# A minibinder for a TOBE domain-containing protein

A histidine lies on a strand of the target, a TOBE domain-containing protein from Actinokineospora xionganensis, among leucines and charged side chains. Its ring offers both a packing surface and hydrogen bonds. The structures and outcomes described here all come from computational predictions assessed at the interface, and none is measured.

Target sequence: AGFIGSPAMNLHAGTVAGDAVRLGGLDITLPRDTVAAIREQQLSTVTVGVRPESLTVVPSGAPDAFGVVVDLVEELGADALVHGHVAGENGDRLVIRVDGRTPPSLGQEVTVSVRDPEELHLFHPETGERLV

Starting binder, 74 residues: DKEFEEFLKSLRKYIEFAEKNIDNEYVRFLIETAKYFMEMYEKSDSPKKKEFAEQELREYVEKLKNRILRYLSQ

Structure prediction before any mutation:
């Protein structure tokens, strides 16, 4: 239970700005070594990966968070998978793993944050190779 | 539906090719996610879940095609 019932990774293009990457309209400050790797390759865009369990629903108005409109909820028992899209014109689709006891409703906008920027996975936008 | 069945046959071939030929973490994650939505489509009795899975699969097939094309262009 749960092995094949979950996507491995949300994968989206992210724009690099200074020491941050933009995901869902939010600039996320990256670890120093990660920034160095991006700068060494002179990248302005990266592919950003984030696992469903590395995203969390936070209270409305929380800092460092972005809006997601709920499109589908898969109840797995103790957990649920929330499929949604980033609010606004971007519309990037993503999956969030949440506690299954109080899942959000279809059409609800939830506020989402990346639990820890070190849990982001970054890949070269053209080759798909992991950035160290 | 015959059109979508042909689409799925095509997607399975792209997955097979990529699994055999492309050693890349990003591509492996694309494949795993595509397989997830294929299972949702196949196992769900809900028309809404099947339609949702179909829309997701169309995006993932394009991402996978792009990586295969880049691989072939060397």

The histidine is target H83. The binder meets it with Y36 and F37 from helix 2 and F52 from helix 3. Helix 2 also runs along the target's N-terminal loop and reaches target L11 and F123, while helix 3 sets acidic side chains against target R93. Every substitution is in the binder, and each variant is built on and compared with the baseline, the best design so far.

Variant 1. E32H+R67Q comes out about level in the prediction. On helix 2, E32 touches only target A8, whereas histidine also reaches target F3 and P7 and hydrogen-bonds to the backbone of target S6. On helix 3, Q67 keeps the arginine's hydrogen bond to the backbone of target E126 but gives up the one to target P125. Gains and losses may cancel, and neither substitution is kept.

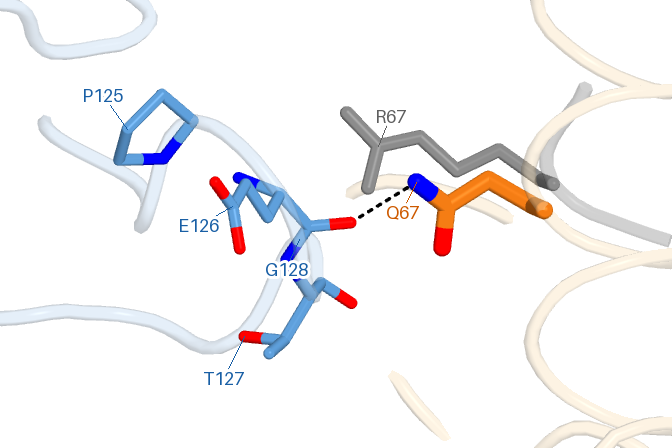
R67Q beside target P125, E126, T127 and G128, with the old side chain in gray, the new one in orange and the target in blue. The close-ups each come from a single predicted structure, whose polar contacts are dashed; the description keeps to bonds found in a majority of the models.

Variant 2. With E32K+E56N, the design comes out behind in the prediction. Lysine rests on target A8 as glutamate did. On helix 3, E56 forms a salt bridge with target R93, which the shorter, neutral asparagine hardly reaches. The lost charge pair is the likelier cause, although the lysine may contribute.

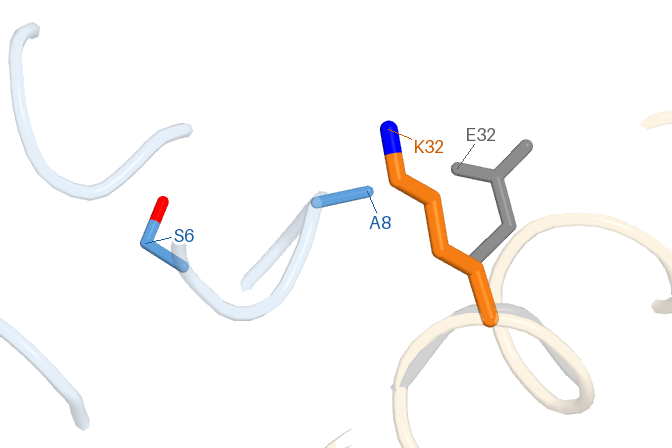
E32K with target S6 and A8.

Variant 3. The prediction puts E25R+F29Y behind the baseline. Near the start of helix 2, E25 lies against target F123 and pairs with target R130, so arginine replaces an attraction with two nearby positive charges. One turn along, Y29 preserves the phenylalanine's packing on target A8, M9 and F123 and adds a hydrogen bond to target R51. Repulsion plausibly outweighs that addition.

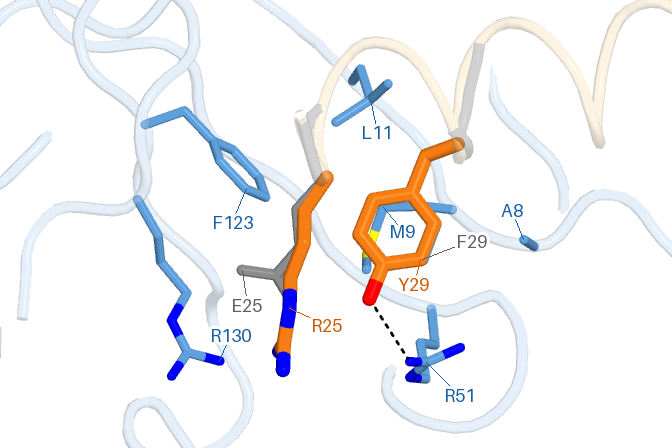
F29Y and E25R among target A8, M9, L11, R51, F123 and R130.

Variant 4. E25R+F37V comes out far behind, and the prediction finds no reliable placement for the binder. The charge reversal again removes the partner of target R130, while valine takes away a ring that lies against target H83. Since E25R still allows a modelled complex in variant 3, losing F37 probably adds damage, at the interface or within the binder's fold.

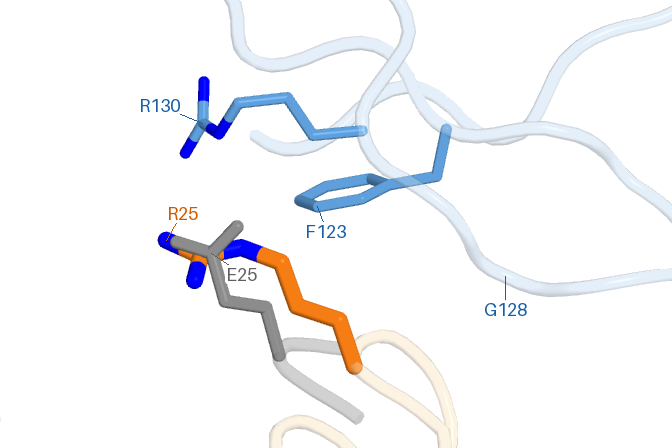
E25R near target F123, G128 and R130.

Variant 5. K49L+Q55D, both on helix 3, falls behind in the prediction. Leucine takes over the lysine's packing on target L72, and aspartate, like the glutamine before it, only grazes target R93. Elsewhere, binder F29, T33 and M40 lose contact with target A8, P7 and L72, respectively. Helix 2 may sit less snugly, but the contacts do not show why.

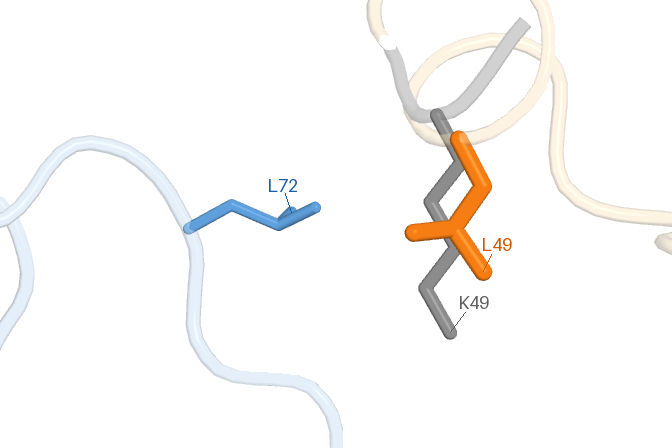
K49L next to target L72.

Variant 6. For Y26R+K63L, the prediction comes out far behind, with no dependable bound arrangement. Y26 on helix 2 covers a largely nonpolar patch of target L11, T47, F123 and G128, while K63 on helix 3 merely brushes target L11. Placing a charge on that patch is the more likely problem, though the two substitutions are not separated.

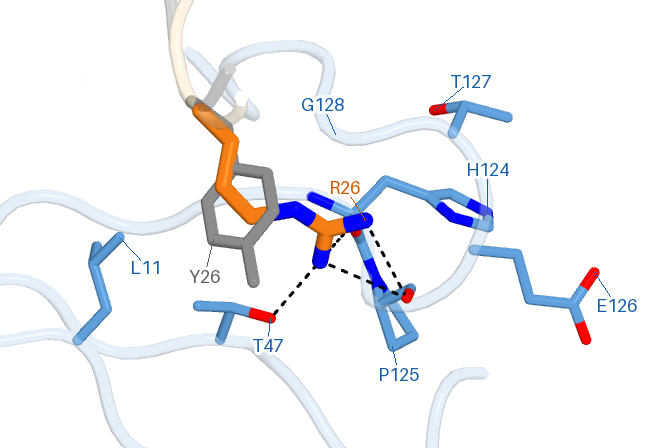
Y26R with target L11, T47 and the stretch from H124 to G128.

Variant 7. Y36D+E59Q also lands far behind in the prediction, which cannot place the binder with confidence. Y36 packs between the target's G5–P7 loop and target L81 and H83, and hydrogen-bonds to target E74 and H83. Aspartate is too short to span this space and would bring a negative charge toward target E74. On helix 3, glutamine removes the charge with which E59 pairs with target R93. Either change could matter.

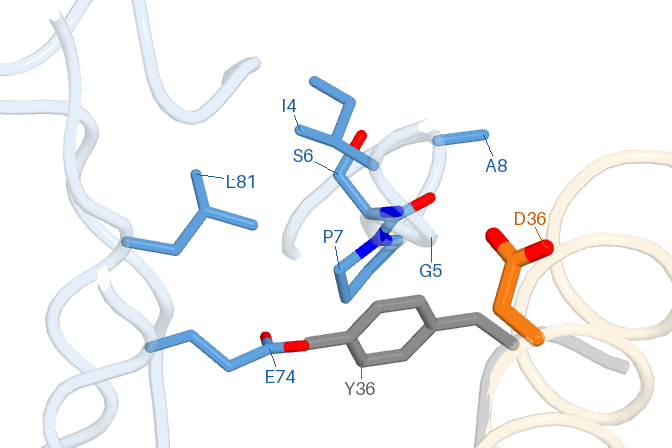
Y36D with target I4 to A8, E74 and L81.

Variant 8. The prediction shows little difference for Y26L+E59D, and the baseline stays. Leucine covers the same patch as tyrosine, including target L11 and F123, and aspartate retains the salt bridge to target R93. This suggests that position 26 needs nonpolar bulk more than a ring, and that position 59 accepts either acid.

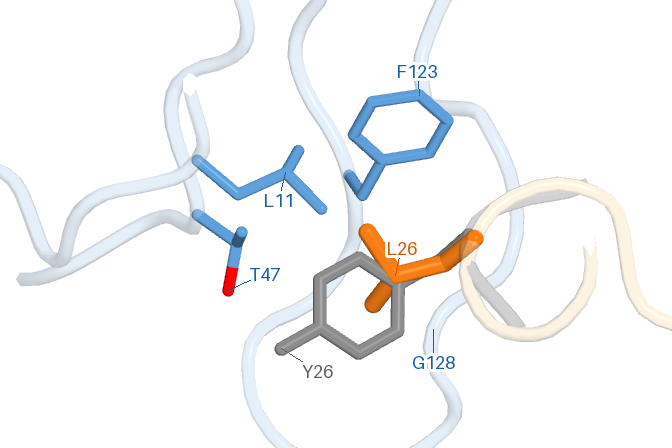
Y26L against target L11, T47, F123 and G128.

Variant 9. F52W+R67Q comes out ahead in the prediction. F52 touches target L72 and H83. The larger indole keeps these contacts, extends to target D71, G84 and R93, and adds a hydrogen bond to target H83. Q67 behaves as in variant 1, which was level, so tryptophan is the probable source of the gain. Binder F29 and T33 lose some packing on the target's N-terminal loop. Both substitutions enter the baseline.

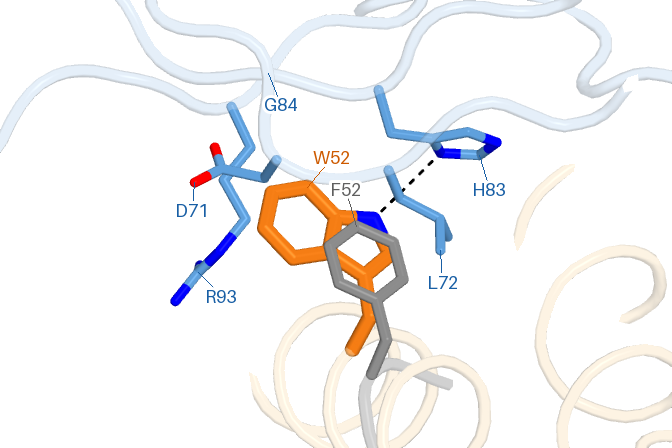
F52W among target D71, L72, H83, G84 and R93.

Variant 10. Adding N24Q+E59D moves the design ahead in the prediction. In the current baseline, N24, in the loop before helix 2, only skims target T127 to E129. Glutamine, one methylene longer, hydrogen-bonds to the backbone of target T127 and rests on target G128. D59 keeps the salt bridge to target R93, while binder K63 loses a hydrogen bond to the backbone of target L11. E59D was part of a level result in variant 8, which points to the glutamine's reach as the likely benefit. Both are carried forward.

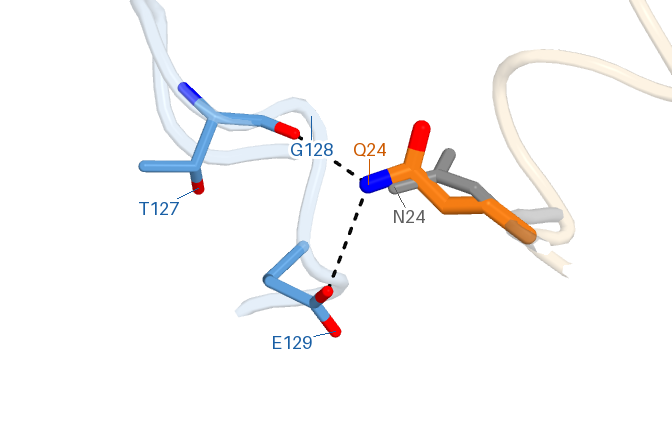
N24Q beside target T127, G128 and E129.

Variant 11. T33L+Y36M, both on helix 2, comes out behind in the prediction. T33 touches target P7 and hydrogen-bonds to the backbone of target A8 and M9, whereas leucine offers only packing, on target A8, M9 and L11. Methionine touches just target A8, giving up the tyrosine's packing and its hydrogen bonds to target E74 and H83. Binder W52 also loses its bond to target H83. Nonpolar contact alone seems a poor replacement for this network.

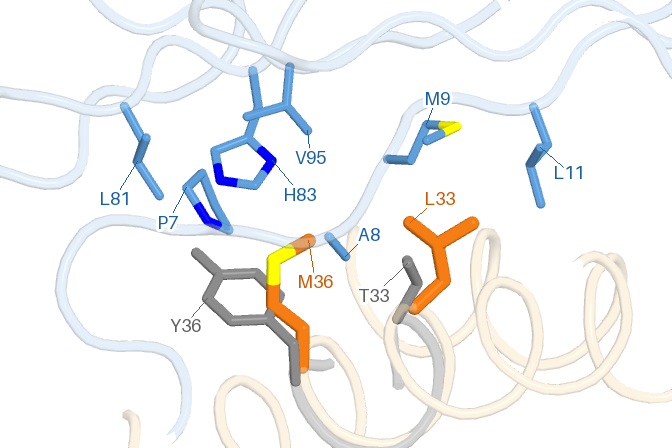
Y36M and T33L with target P7, A8, M9, L11, L81, H83 and V95.

Variant 12. The prediction places E39L+W52S behind the baseline. E39 on helix 2 lies against target I4, which leucine scarcely meets. Serine leaves the tryptophan's broad footprint around target H83 uncovered and only grazes target L72, and binder F37 loses contact with the histidine too. Removing the indole is probably the larger cost.

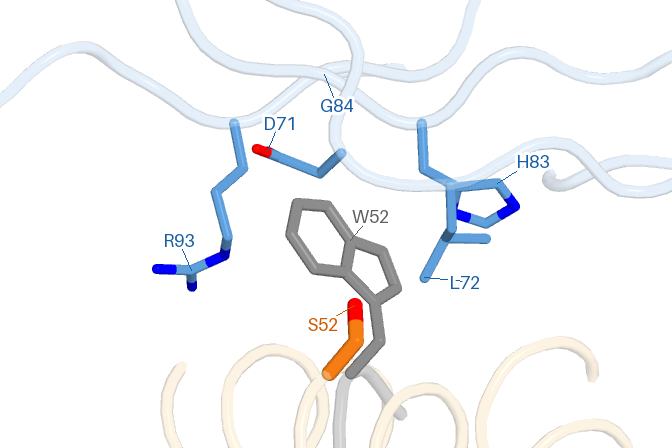
W52S with target D71, L72, H83, G84 and R93.

Variant 13. E5K+K43N leaves the prediction about where it was and is not kept. Position 5, on helix 1, has no consistent contact with the target as either residue. K43 on helix 2 brushes target A1, and asparagine loses even that. Both positions appear peripheral.

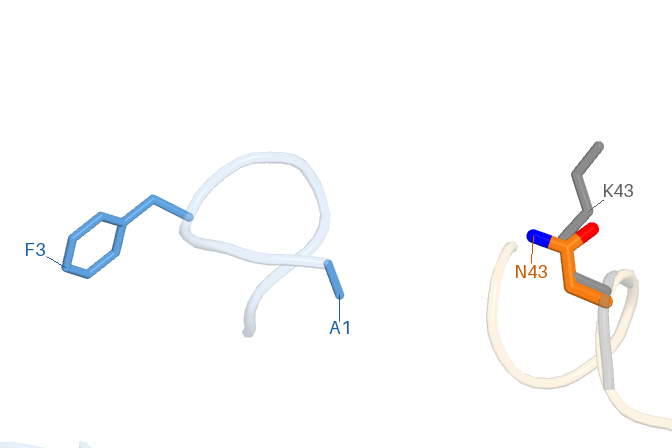
K43N near target A1 and F3.

Variant 14. With Y36N+K49I, the design comes out far behind in the prediction. Asparagine hydrogen-bonds to the backbone of target S6 but no longer reaches target E74, L81 or H83. Isoleucine maintains the lysine's contact with target L72. As in variants 7 and 11, the missing tyrosine is the likeliest explanation, and a small polar residue seems unable to stand in for it.

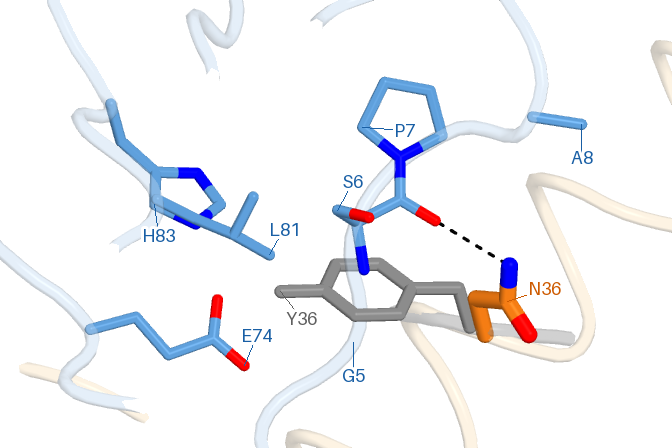
Y36N among target G5 to A8, E74, L81 and H83.

Variant 15. E32V+Q55I comes out roughly even in the prediction, so the baseline is unchanged. Valine shifts the contact at position 32 from target A8 to target P7. Q55 now has a hydrogen bond with target R93 involving the backbone, which isoleucine exchanges for packing on the same residue. These look like trades of similar value.

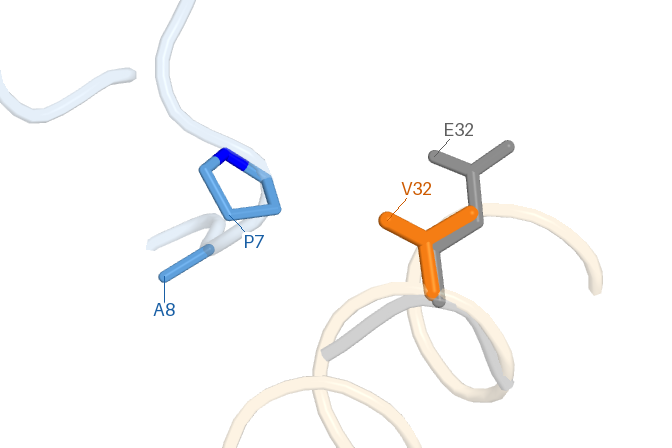
E32V beside target P7 and A8.

Variant 16. In the prediction, E25K+K43Q ends up behind. Lysine still lies against target F123 but brings a positive charge close to target R130 in place of the salt bridge. Glutamine gives up the faint contact with target A1, a loss tolerated in variant 13. The charge reversal is therefore the probable cause.

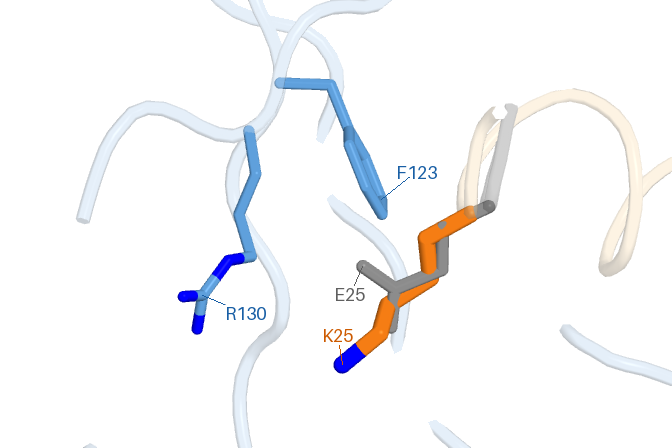
E25K with target F123 and R130.

Variant 17. E25P+E39S comes out behind in the prediction as well. Proline loses the glutamate's packing on target F123 and its salt bridge to target R130, and serine no longer reaches target I4. No like charge is introduced, so simply losing the E25 interactions may be costly, although the serine or proline's effect on the helix could share the blame.

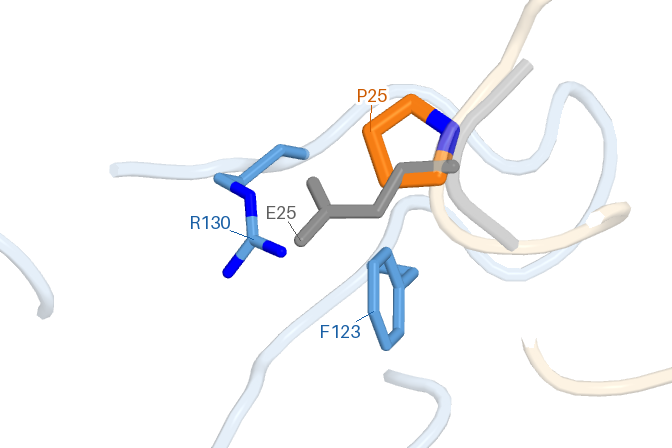
E25P with target F123 and R130.

Variant 18. The prediction puts Q24T+W52F far behind the baseline. The shorter threonine loses the glutamine's hold on target T127 and G128. Phenylalanine returns to touching only target L72 and H83, without the indole's hydrogen bond. Undoing the interactions gained in variants 9 and 10 supports their joint value but does not apportion it.

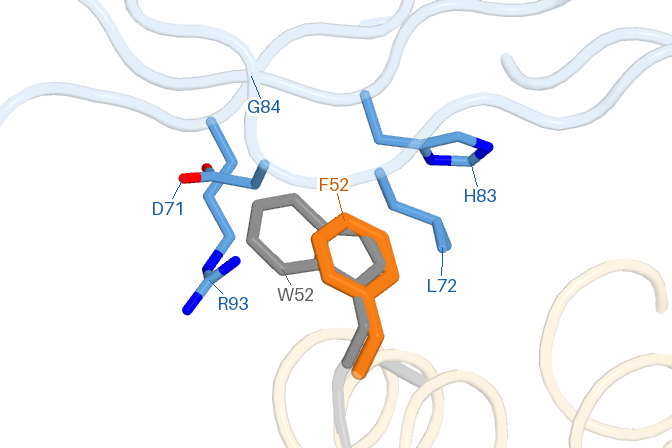
W52F among target D71, L72, H83, G84 and R93.

The best design overall is variant 10, which carries N24Q+F52W+E59D+R67Q. It comes out far ahead of the starting binder in the prediction, with a confidently modelled interface.

Final binder: DKEFEEFLKSLRKYIEFAEKNIDQEYVRFLIETAKYFMEMYEKSDSPKKKEWAEQELRDYVEKLKNQILRYLSQ

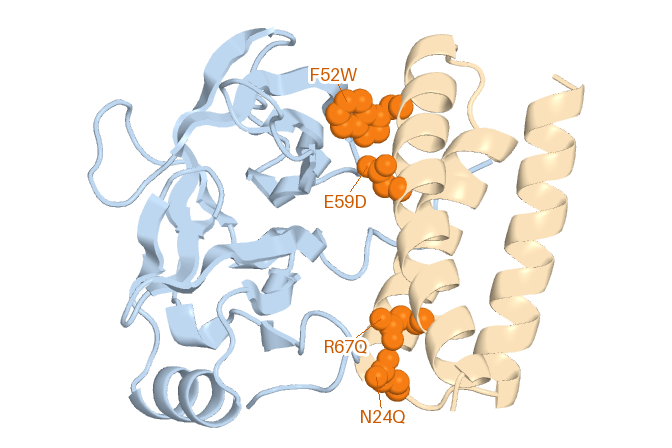
The whole final complex, with the target in pale blue, the binder in pale orange and the side chains that differ from the start as orange spheres.

Around target H83, the predictions favor large aromatic side chains that also form hydrogen bonds: tyrosine at binder position 36, reaching target E74, and tryptophan at 52, spreading from target L72 to R93. F37 and T33 appear to support this center, though each was replaced only alongside another influential substitution. The patch at target L11 and F123 suits nonpolar bulk, with tyrosine or leucine at binder position 26, next to binder F29.

At the edges, the predictions favor acids facing the target's arginines: glutamate at binder position 25 for target R130, and glutamate at 56 with either acid at 59 for target R93. Glutamine at binder position 24 has the length to reach the backbone of target T127. Binder positions 5, 32, 43 and 67 appear more permissive. The changes to avoid, as predicted, are a positive charge at binder position 25 or 26, loss of the acids, and smaller side chains in place of the rings around target H83.